# Side-chain swaps in an antibody Fv modelled against 6-carboxy-5,6,7,8-tetrahydropterin synthase

The target was 6-carboxy-5,6,7,8-tetrahydropterin synthase from Bacteroidota.

Target sequence: MAVRVIRKAYFNSAHRLYKKGWSDERNLDVFGKCSYPNFHGHNYTLELSVTGEVDLETGYVIDLKKLEMLIQSCVIEKLDHKNLNLDVPELSGKVPTVENVSIMIYEQIKPHFKDKNIQVTLHETNKNTAIYPAVL

Starting Fv, numbered sequentially along each chain: VH: QVQLVQSGAEVVKPGASVKVSCKASGYTFQLYTIHWVRQAPGQGLEWIGSIDILMDDINYAQKFQGRATLTVDTSISTAYMELSRLRSDDTAVYYCTRGPPAYIETLEVWGKGTTVTVSS VL: DIVMTQTPLSLSVTPGQPASISCKSSQSLLSPFGNNDLSWYLQKPGQSPQSLIYKASFRFSGVPDRFSGSGSGTDFTLKISRVEAEDVGVYYCGQSYELPLTFGSGTKVEIK

Predicted complex (target, then binder):
Amino acid sequence: MAVRVIRKAYFNSAHRLYKKGWSDERNLDVFGKCSYPNFHGHNYTLELSVTGEVDLETGYVIDLKKLEMLIQSCVIEKLDHKNLNLDVPELSGKVPTVENVSIMIYEQIKPHFKDKNIQVTLHETNKNTAIYPAVL
Amino acid sequence: QVQLVQSGAEVVKPGASVKVSCKASGYTFQLYTIHWVRQAPGQGLEWIGSIDILMDDINYAQKFQGRATLTVDTSISTAYMELSRLRSDDTAVYYCTRGPPAYIETLEVWGKGTTVTVSS
Amino acid sequence: DIVMTQTPLSLSVTPGQPASISCKSSQSLLSPFGNNDLSWYLQKPGQSPQSLIYKASFRFSGVPDRFSGSGSGTDFTLKISRVEAEDVGVYYCGQSYELPLTFGSGTKVEIK
């Protein structure tokens, strides 16, 4: 019987949404104020979900302490209090939209989960959220 | 400051086993995958297996399945690779190596190697 | 298993001149995020391997910018813009797209 468990984490990061090879006018047209050169920040909320079989002896899908430690090392230490354009090599060459950050987080974590399905839900604001993969 | 310090050279007879140690320092040991790679004299690199310490997920190359055993002792930040039923073609330098946190299958930091010589 | 094919097997280079090493994989190494799971290593004489490039084109910390990686899918290249004496050794490519990890046979680079 499969169960989905979710662990929340929080981090603060600065970013700028722009493409280096585009004109300022094109960047402003596509990204609006998010392209302003002075960067801006968000308080992100991460929800990492793991879906798997409940272990008959322990009653767990996964040890939530292990999940918390994994999120700390793979996500929080890399992103918290960081500039996503300047300080995060894993995002190099990508516009650090909530979509691309959610995919980056998934790629950091997925290799640890060979037999379980994971999904990243990343809230950039109370209104702006990305989910990756989109379908389980 | 990240270091992987391996045990010393071993000379062993065919049919015996060897256990190579890899002591980690300068980072939080259980949060990283340790890989083992060997290199026979004059030859290239051959992956043996890996252990995701936090998730207790161990993988072996098919060639080593049933002969290699990867273990850890987290209390002393040490990984071990044991290879049994040794043959002369197991003579090689054995490396432990660690990836960056996010790319557990990528190799970044290498131990200096442990020479294992299988000699009758 | 993914087979990694390196060419050339050896390369003799005049100091200060560029060098180029090719690596081809038996299947695509392109991940869903658009990164290629291909690394480059240098093994200097008498030393353990050292990691140079990951994800086809990203240098590890401390690797000089004269080393650059490129390519995608199945075809990859390591370039050294100006070969120095300390660059002598055997260069390996390796894939991390799937287990088992597999490596090319190596390219020996020498100074003439």

All structures and binding effects described here were inferred by computation, and none was observed experimentally.

## Heavy D52F

The mutant with heavy D52F was predicted to bind far less avidly than the starting design. Heavy Asp52, in CDR-H2, had formed a hydrogen bond with target His112, whereas the mutant could not be placed reliably on the target. Phenylalanine lacks the carboxylate's hydrogen-bonding ability and is much bulkier, and either difference may have mattered.

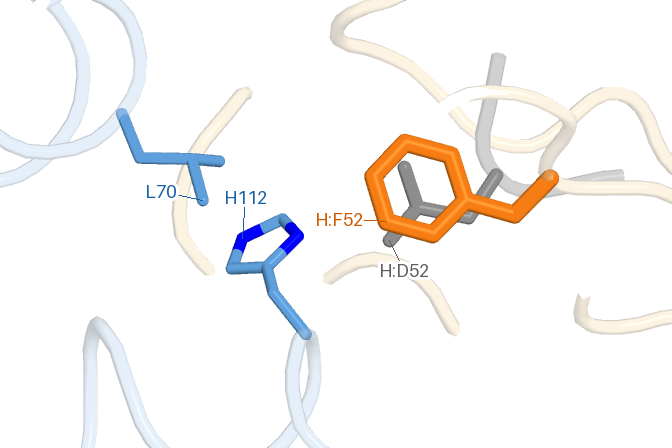
Heavy D52F is shown near target Leu70 and His112, with the old side chain gray, the new one orange and target residues blue. Here and below, any dashes link polar atoms that lie close in one sampled model; the discussion ignores those that don't recur across predictions.

## Light S31A

The predicted effect of light S31A on affinity was detrimental. Light Ser31, in CDR-L1, had only grazed target Glu107, yet with alanine the binding mode became uncertain. The swap removed just a hydroxyl, which suggested that this group helped beside the acidic residue or steadied its own loop.

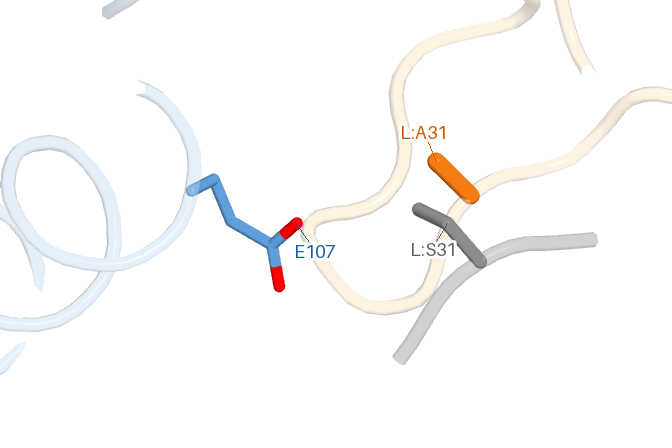
Light S31A is shown beside target Glu107.

## Heavy L54Y

The heavy L54Y mutant was dropped, with far weaker computed binding. Heavy Leu54 of CDR-H2 had rested against Lys66, Met69 and Leu70 on a target helix, with a backbone hydrogen bond to Lys66. No dependable complex emerged with tyrosine. Leucine suited this largely nonpolar surface, where a long, rigid ring may not have fitted.

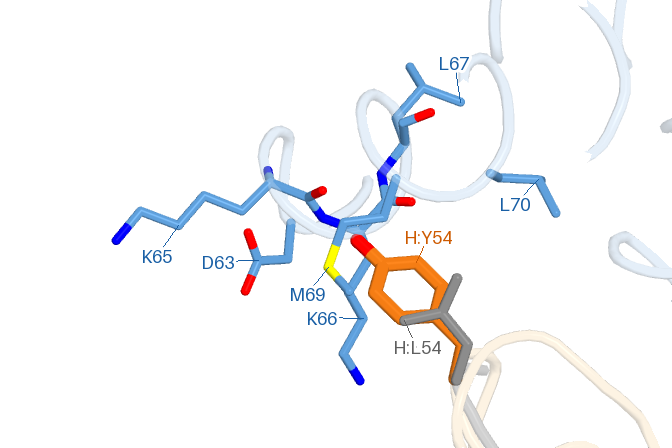
Heavy L54Y, laid onto the earlier design's pose, is shown with target Asp63, Lys65, Lys66, Leu67, Met69 and Leu70.

## Heavy A102Y

With heavy A102Y, the binder was expected to hold the target far less tightly than the starting design did. The small heavy Ala102, in CDR-H3, had lain against target Gln108, and the tyrosine mutant gave no trustworthy pose. The loop probably approached the target too closely here to admit an aromatic ring.

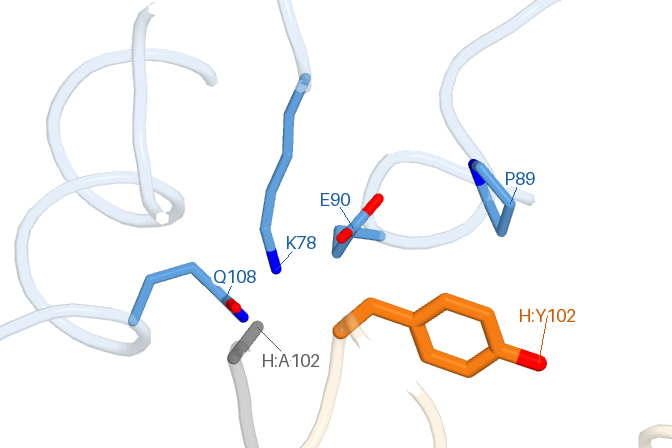
Heavy A102Y is shown among target Lys78, Pro89, Glu90 and Gln108.

## Heavy T106V

The modelled effect of heavy T106V on affinity was beneficial, and this mutant became the best design so far. Neither threonine nor valine at this CDR-H3 position touched the target consistently, and heavy Asp57 lost its packing against target Lys114, so the contacts did not explain the gain. Exchanging a hydroxyl for a methyl may have helped the loop settle.

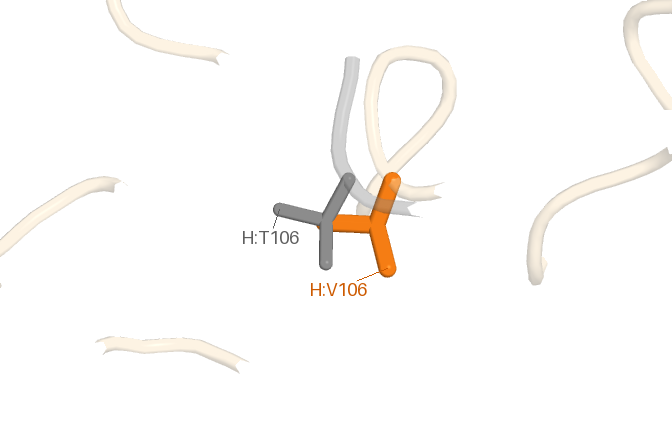
Heavy T106V is shown with no target residue close enough to be drawn.

## Heavy D57S

The heavy D57S mutant brought neither gain nor loss in predicted binding, and the swap was not retained. Both aspartate and serine at this CDR-H2 position merely brushed Lys114 in a target loop. The negative charge apparently contributed little in this background.

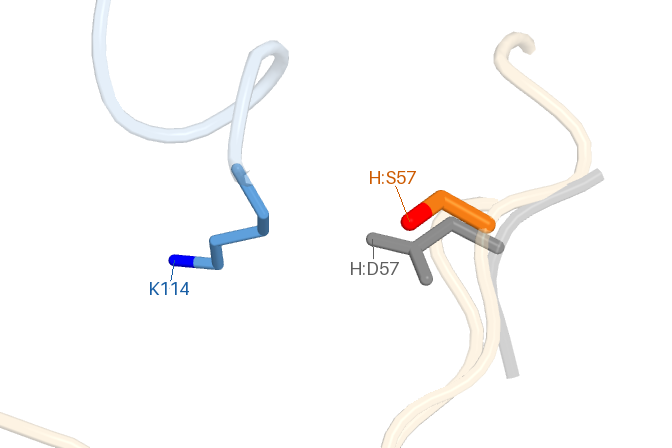
Heavy D57S is shown beside target Lys114.

## Heavy Q30I

The binder carrying heavy Q30I was expected to bind about as avidly as the best design so far, which stayed unchanged. In CDR-H1, heavy Gln30 had made only slight contact with target Met69, while isoleucine packed against it. Light Phe58 also came to rest on target Ser92. Isoleucine is a natural partner for methionine, but the added contact yielded no evident benefit.

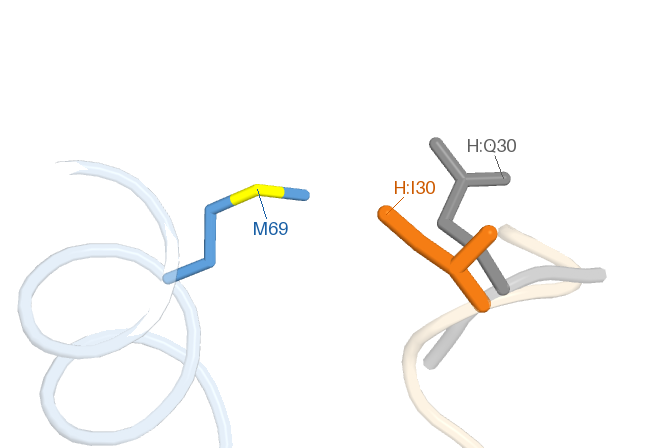
Heavy Q30I is shown beside target Met69.

## Heavy D52F on the T106V background

In this background, the computed effect of heavy D52F on affinity was strongly detrimental. Heavy Asp52 had still been hydrogen-bonded to target His112, and phenylalanine again left the complex poorly defined. The repeated result supported the inference that this site favored a small polar partner for the histidine.

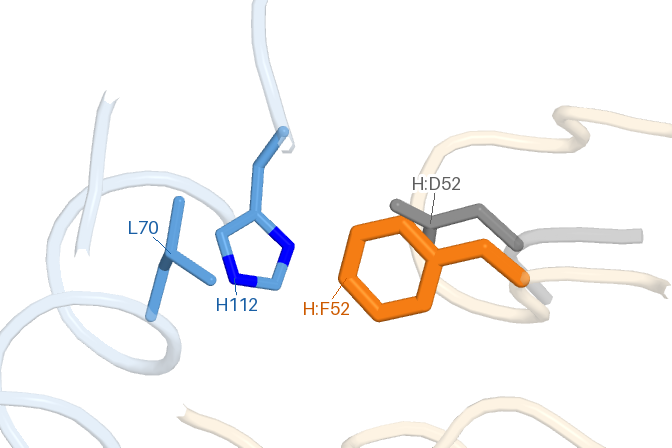
Heavy D52F is shown near target Leu70 and His112.

## Heavy N59E

The heavy N59E mutant left predicted binding essentially level and was set aside. Heavy Asn59 of CDR-H2 had packed against target Lys114, but glutamate scarcely reached it and formed no salt bridge despite its complementary charge. Elsewhere, light Phe58 gained contact with target Ser92, while light Phe33 lost a backbone hydrogen bond to target Lys94. As at heavy position 57, an acid near Lys114 offered no clear advantage.

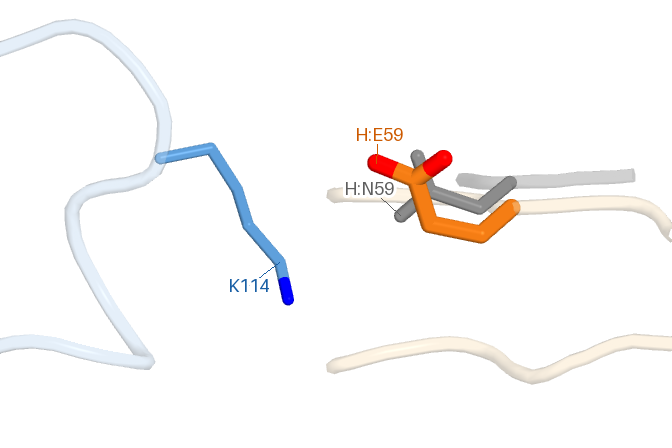
Heavy N59E is shown beside target Lys114.

## Light F33I

The binder with light F33I was predicted to bind more avidly than the best design so far and replaced it. Light Phe33, in CDR-L1, had covered target Lys94, Asn100, Ile103, Met104 and Glu107, with a backbone hydrogen bond to Lys94. Isoleucine gave up Lys94, kept the helical contacts and made a backbone hydrogen bond to Glu107 instead.

Hydrogen bonds also appeared from light Ser31 to target Glu107 and from heavy Tyr103 to target Glu90, and heavy Ala102 met target Lys78. A compact aliphatic side chain may have seated better on target Ile103 and Met104, letting both chains engage more closely.

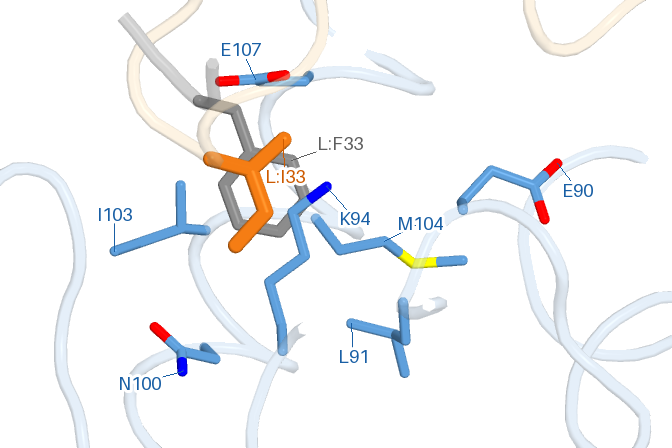
Light F33I is shown with target Glu90, Leu91, Lys94, Asn100, Ile103, Met104 and Glu107.

## Light G34F

The expected effect of light G34F on affinity was unfavorable. At this CDR-L1 position, phenylalanine did no more than glycine had, skimming target Lys94. Meanwhile, heavy Tyr103 lost its hydrogen bond to target Glu90, light Asn35 lost its bond to the Glu90 backbone, and light Phe58 left target Pro89. Glycine's small size or backbone freedom may have allowed those contacts to form.

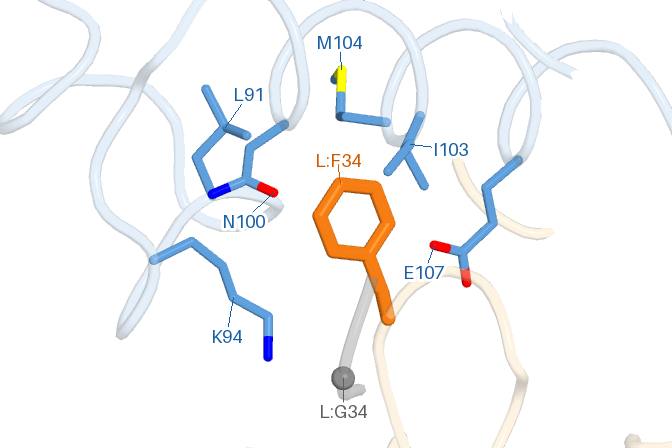
Light G34F is shown with target Leu91, Lys94, Asn100, Ile103, Met104 and Glu107.

## Light I33H

The light I33H mutant was discarded, as its modelled binding was far poorer. Light Ile33 had packed along target Asn100, Ile103, Met104 and Glu107, with a backbone hydrogen bond to the last. With histidine, no pose could be assigned with confidence. Since phenylalanine had been accommodated here, the polarity of imidazole against a partly hydrophobic patch was a likelier cause than size.

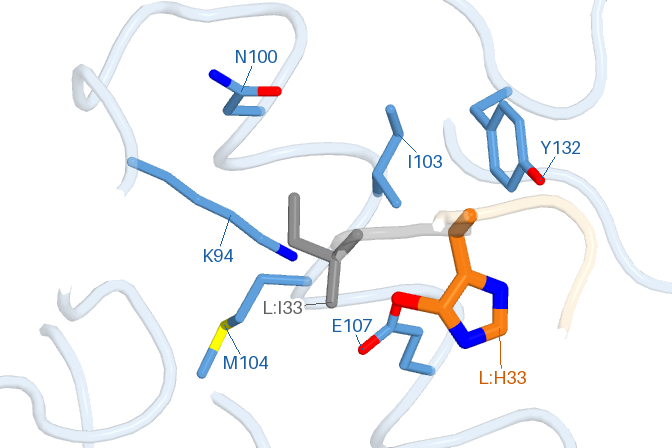
Light I33H is shown with target Lys94, Asn100, Ile103, Met104, Glu107 and Tyr132.

## Heavy I104F

With heavy I104F, the Fv was expected to bind less avidly than the best design so far. Phenylalanine at this CDR-H3 position packed on target Pro111 and His112, just as isoleucine had. However, heavy Pro101 lost its backbone hydrogen bond to His112, suggesting that the new side chain shifted the loop at a neighbor's expense.

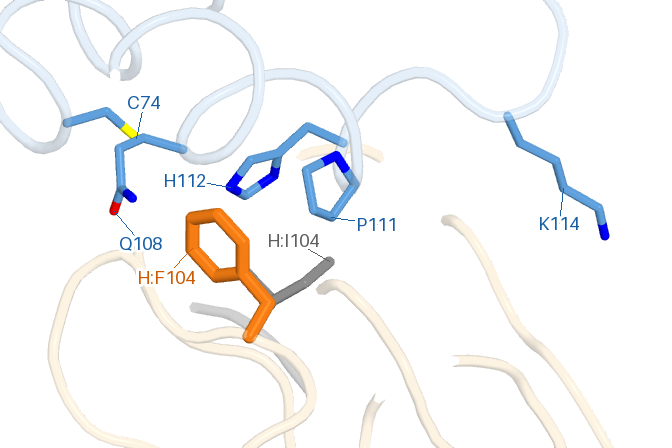
Heavy I104F is shown with target Cys74, Gln108, Pro111, His112 and Lys114.

## Heavy E105Y

The predicted effect of heavy E105Y on affinity was strongly beneficial, making this mutant the best design so far. Heavy Glu105 of CDR-H3 had formed a salt bridge with target Lys114. Tyrosine instead lay against target Pro111, and heavy Tyr103 gained packing on target Lys78. Aromatic rings stack well on proline, while exposed salt bridges often contribute little because water competes for both charges, which could explain why the exchange paid.

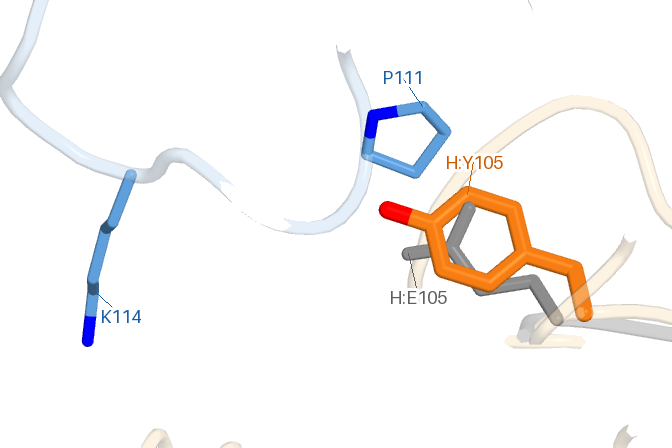
Heavy E105Y is shown with target Pro111 and Lys114.

## Heavy P101Q

The heavy P101Q mutant was rejected, with weaker predicted binding. Heavy Pro101, in CDR-H3, had packed on target Ser73 and made a backbone hydrogen bond to target His112. Glutamine kept the Ser73 packing and formed hydrogen bonds to target Ser73 and Glu77, but the His112 bond disappeared.

Heavy Ala102 also traded target Lys78 and Gln108 for Cys74, and heavy Tyr103 lost Lys78. Proline's rigidity had probably held the loop in a shape worth more than the new polar contacts.

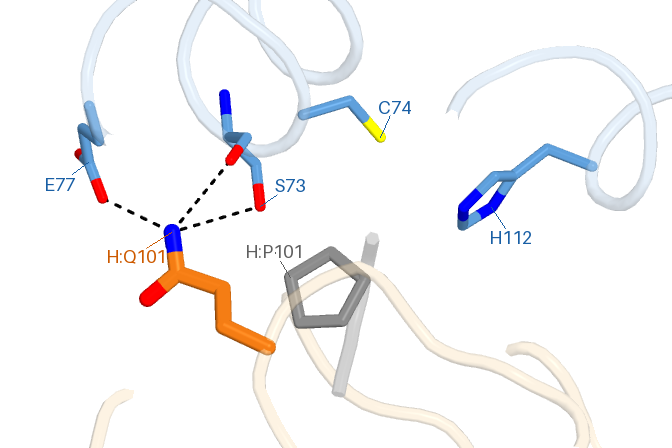
Heavy P101Q is shown with target Ser73, Cys74, Glu77 and His112.

## Heavy I104L

The binder with heavy I104L was computed to bind less avidly than the best design so far. In this background heavy Ile104 packed on target Pro111, and leucine reached His112 as well, but heavy Tyr103 lost its packing on target Lys78. Leucine and phenylalanine each cost a contact elsewhere in CDR-H3, suggesting that isoleucine's β-branched shape mattered beyond its hydrophobicity.

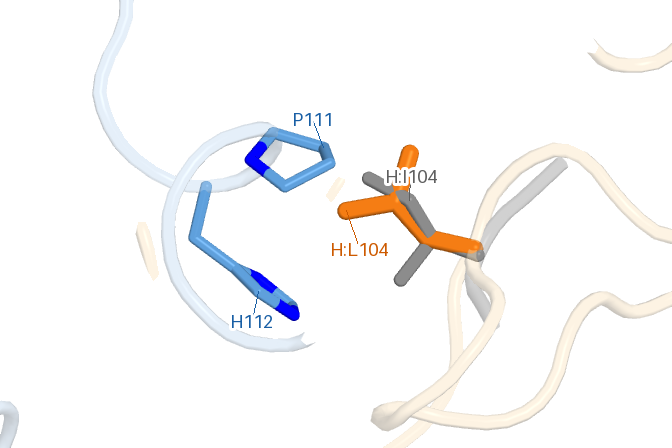
Heavy I104L is shown with target Pro111 and His112.

## The resulting design

The best design overall combined heavy T106V/E105Y with light F33I. It was predicted to bind far better than the starting Fv, and its interface was modelled with confidence.

Final sequence: VH: QVQLVQSGAEVVKPGASVKVSCKASGYTFQLYTIHWVRQAPGQGLEWIGSIDILMDDINYAQKFQGRATLTVDTSISTAYMELSRLRSDDTAVYYCTRGPPAYIYVLEVWGKGTTVTVSS VL: DIVMTQTPLSLSVTPGQPASISCKSSQSLLSPIGNNDLSWYLQKPGQSPQSLIYKASFRFSGVPDRFSGSGSGTDFTLKISRVEAEDVGVYYCGQSYELPLTFGSGTKVEIK

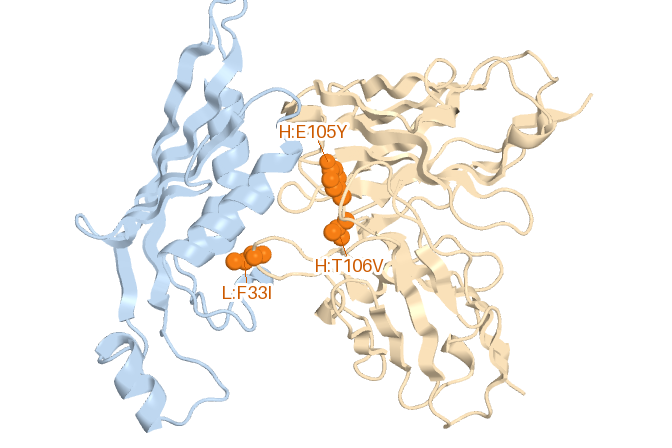
The whole final complex is shown with the target pale blue, the binder pale orange and the side chains that differ from the start as orange spheres.

## What the predictions favored for this target

In CDR-H2, the predictions favored heavy Asp52 as a polar partner for target His112 and heavy Leu54 against target Lys66, Met69 and Leu70. Heavy Met55 packed on target His112 and Phe113, and heavy Leu31 of CDR-H1 on Met69, though neither was varied.

In CDR-H3, they favored a rigid Pro101, a small Ala102, and a β-branched Ile104 beside an aromatic Tyr105, these last two against target Pro111. Val106 seemed to help indirectly. Heavy Tyr103, also never varied, engaged target Lys78, Glu90 and Gln108.

On the light chain, they favored the Ser31 hydroxyl at target Glu107, an aliphatic residue at position 33 over target Ile103 and Met104, and glycine at position 34.

The models argued against aromatic rings at heavy positions 52, 54, 102 and 104 or light position 34, and against a polar ring at light position 33. Pairing charges with target Lys114 appeared to earn little, even though heavy Asp57 formed a salt bridge with it in the final model. New contacts were also poor compensation when a swap disturbed those already made by the neighboring loop residues.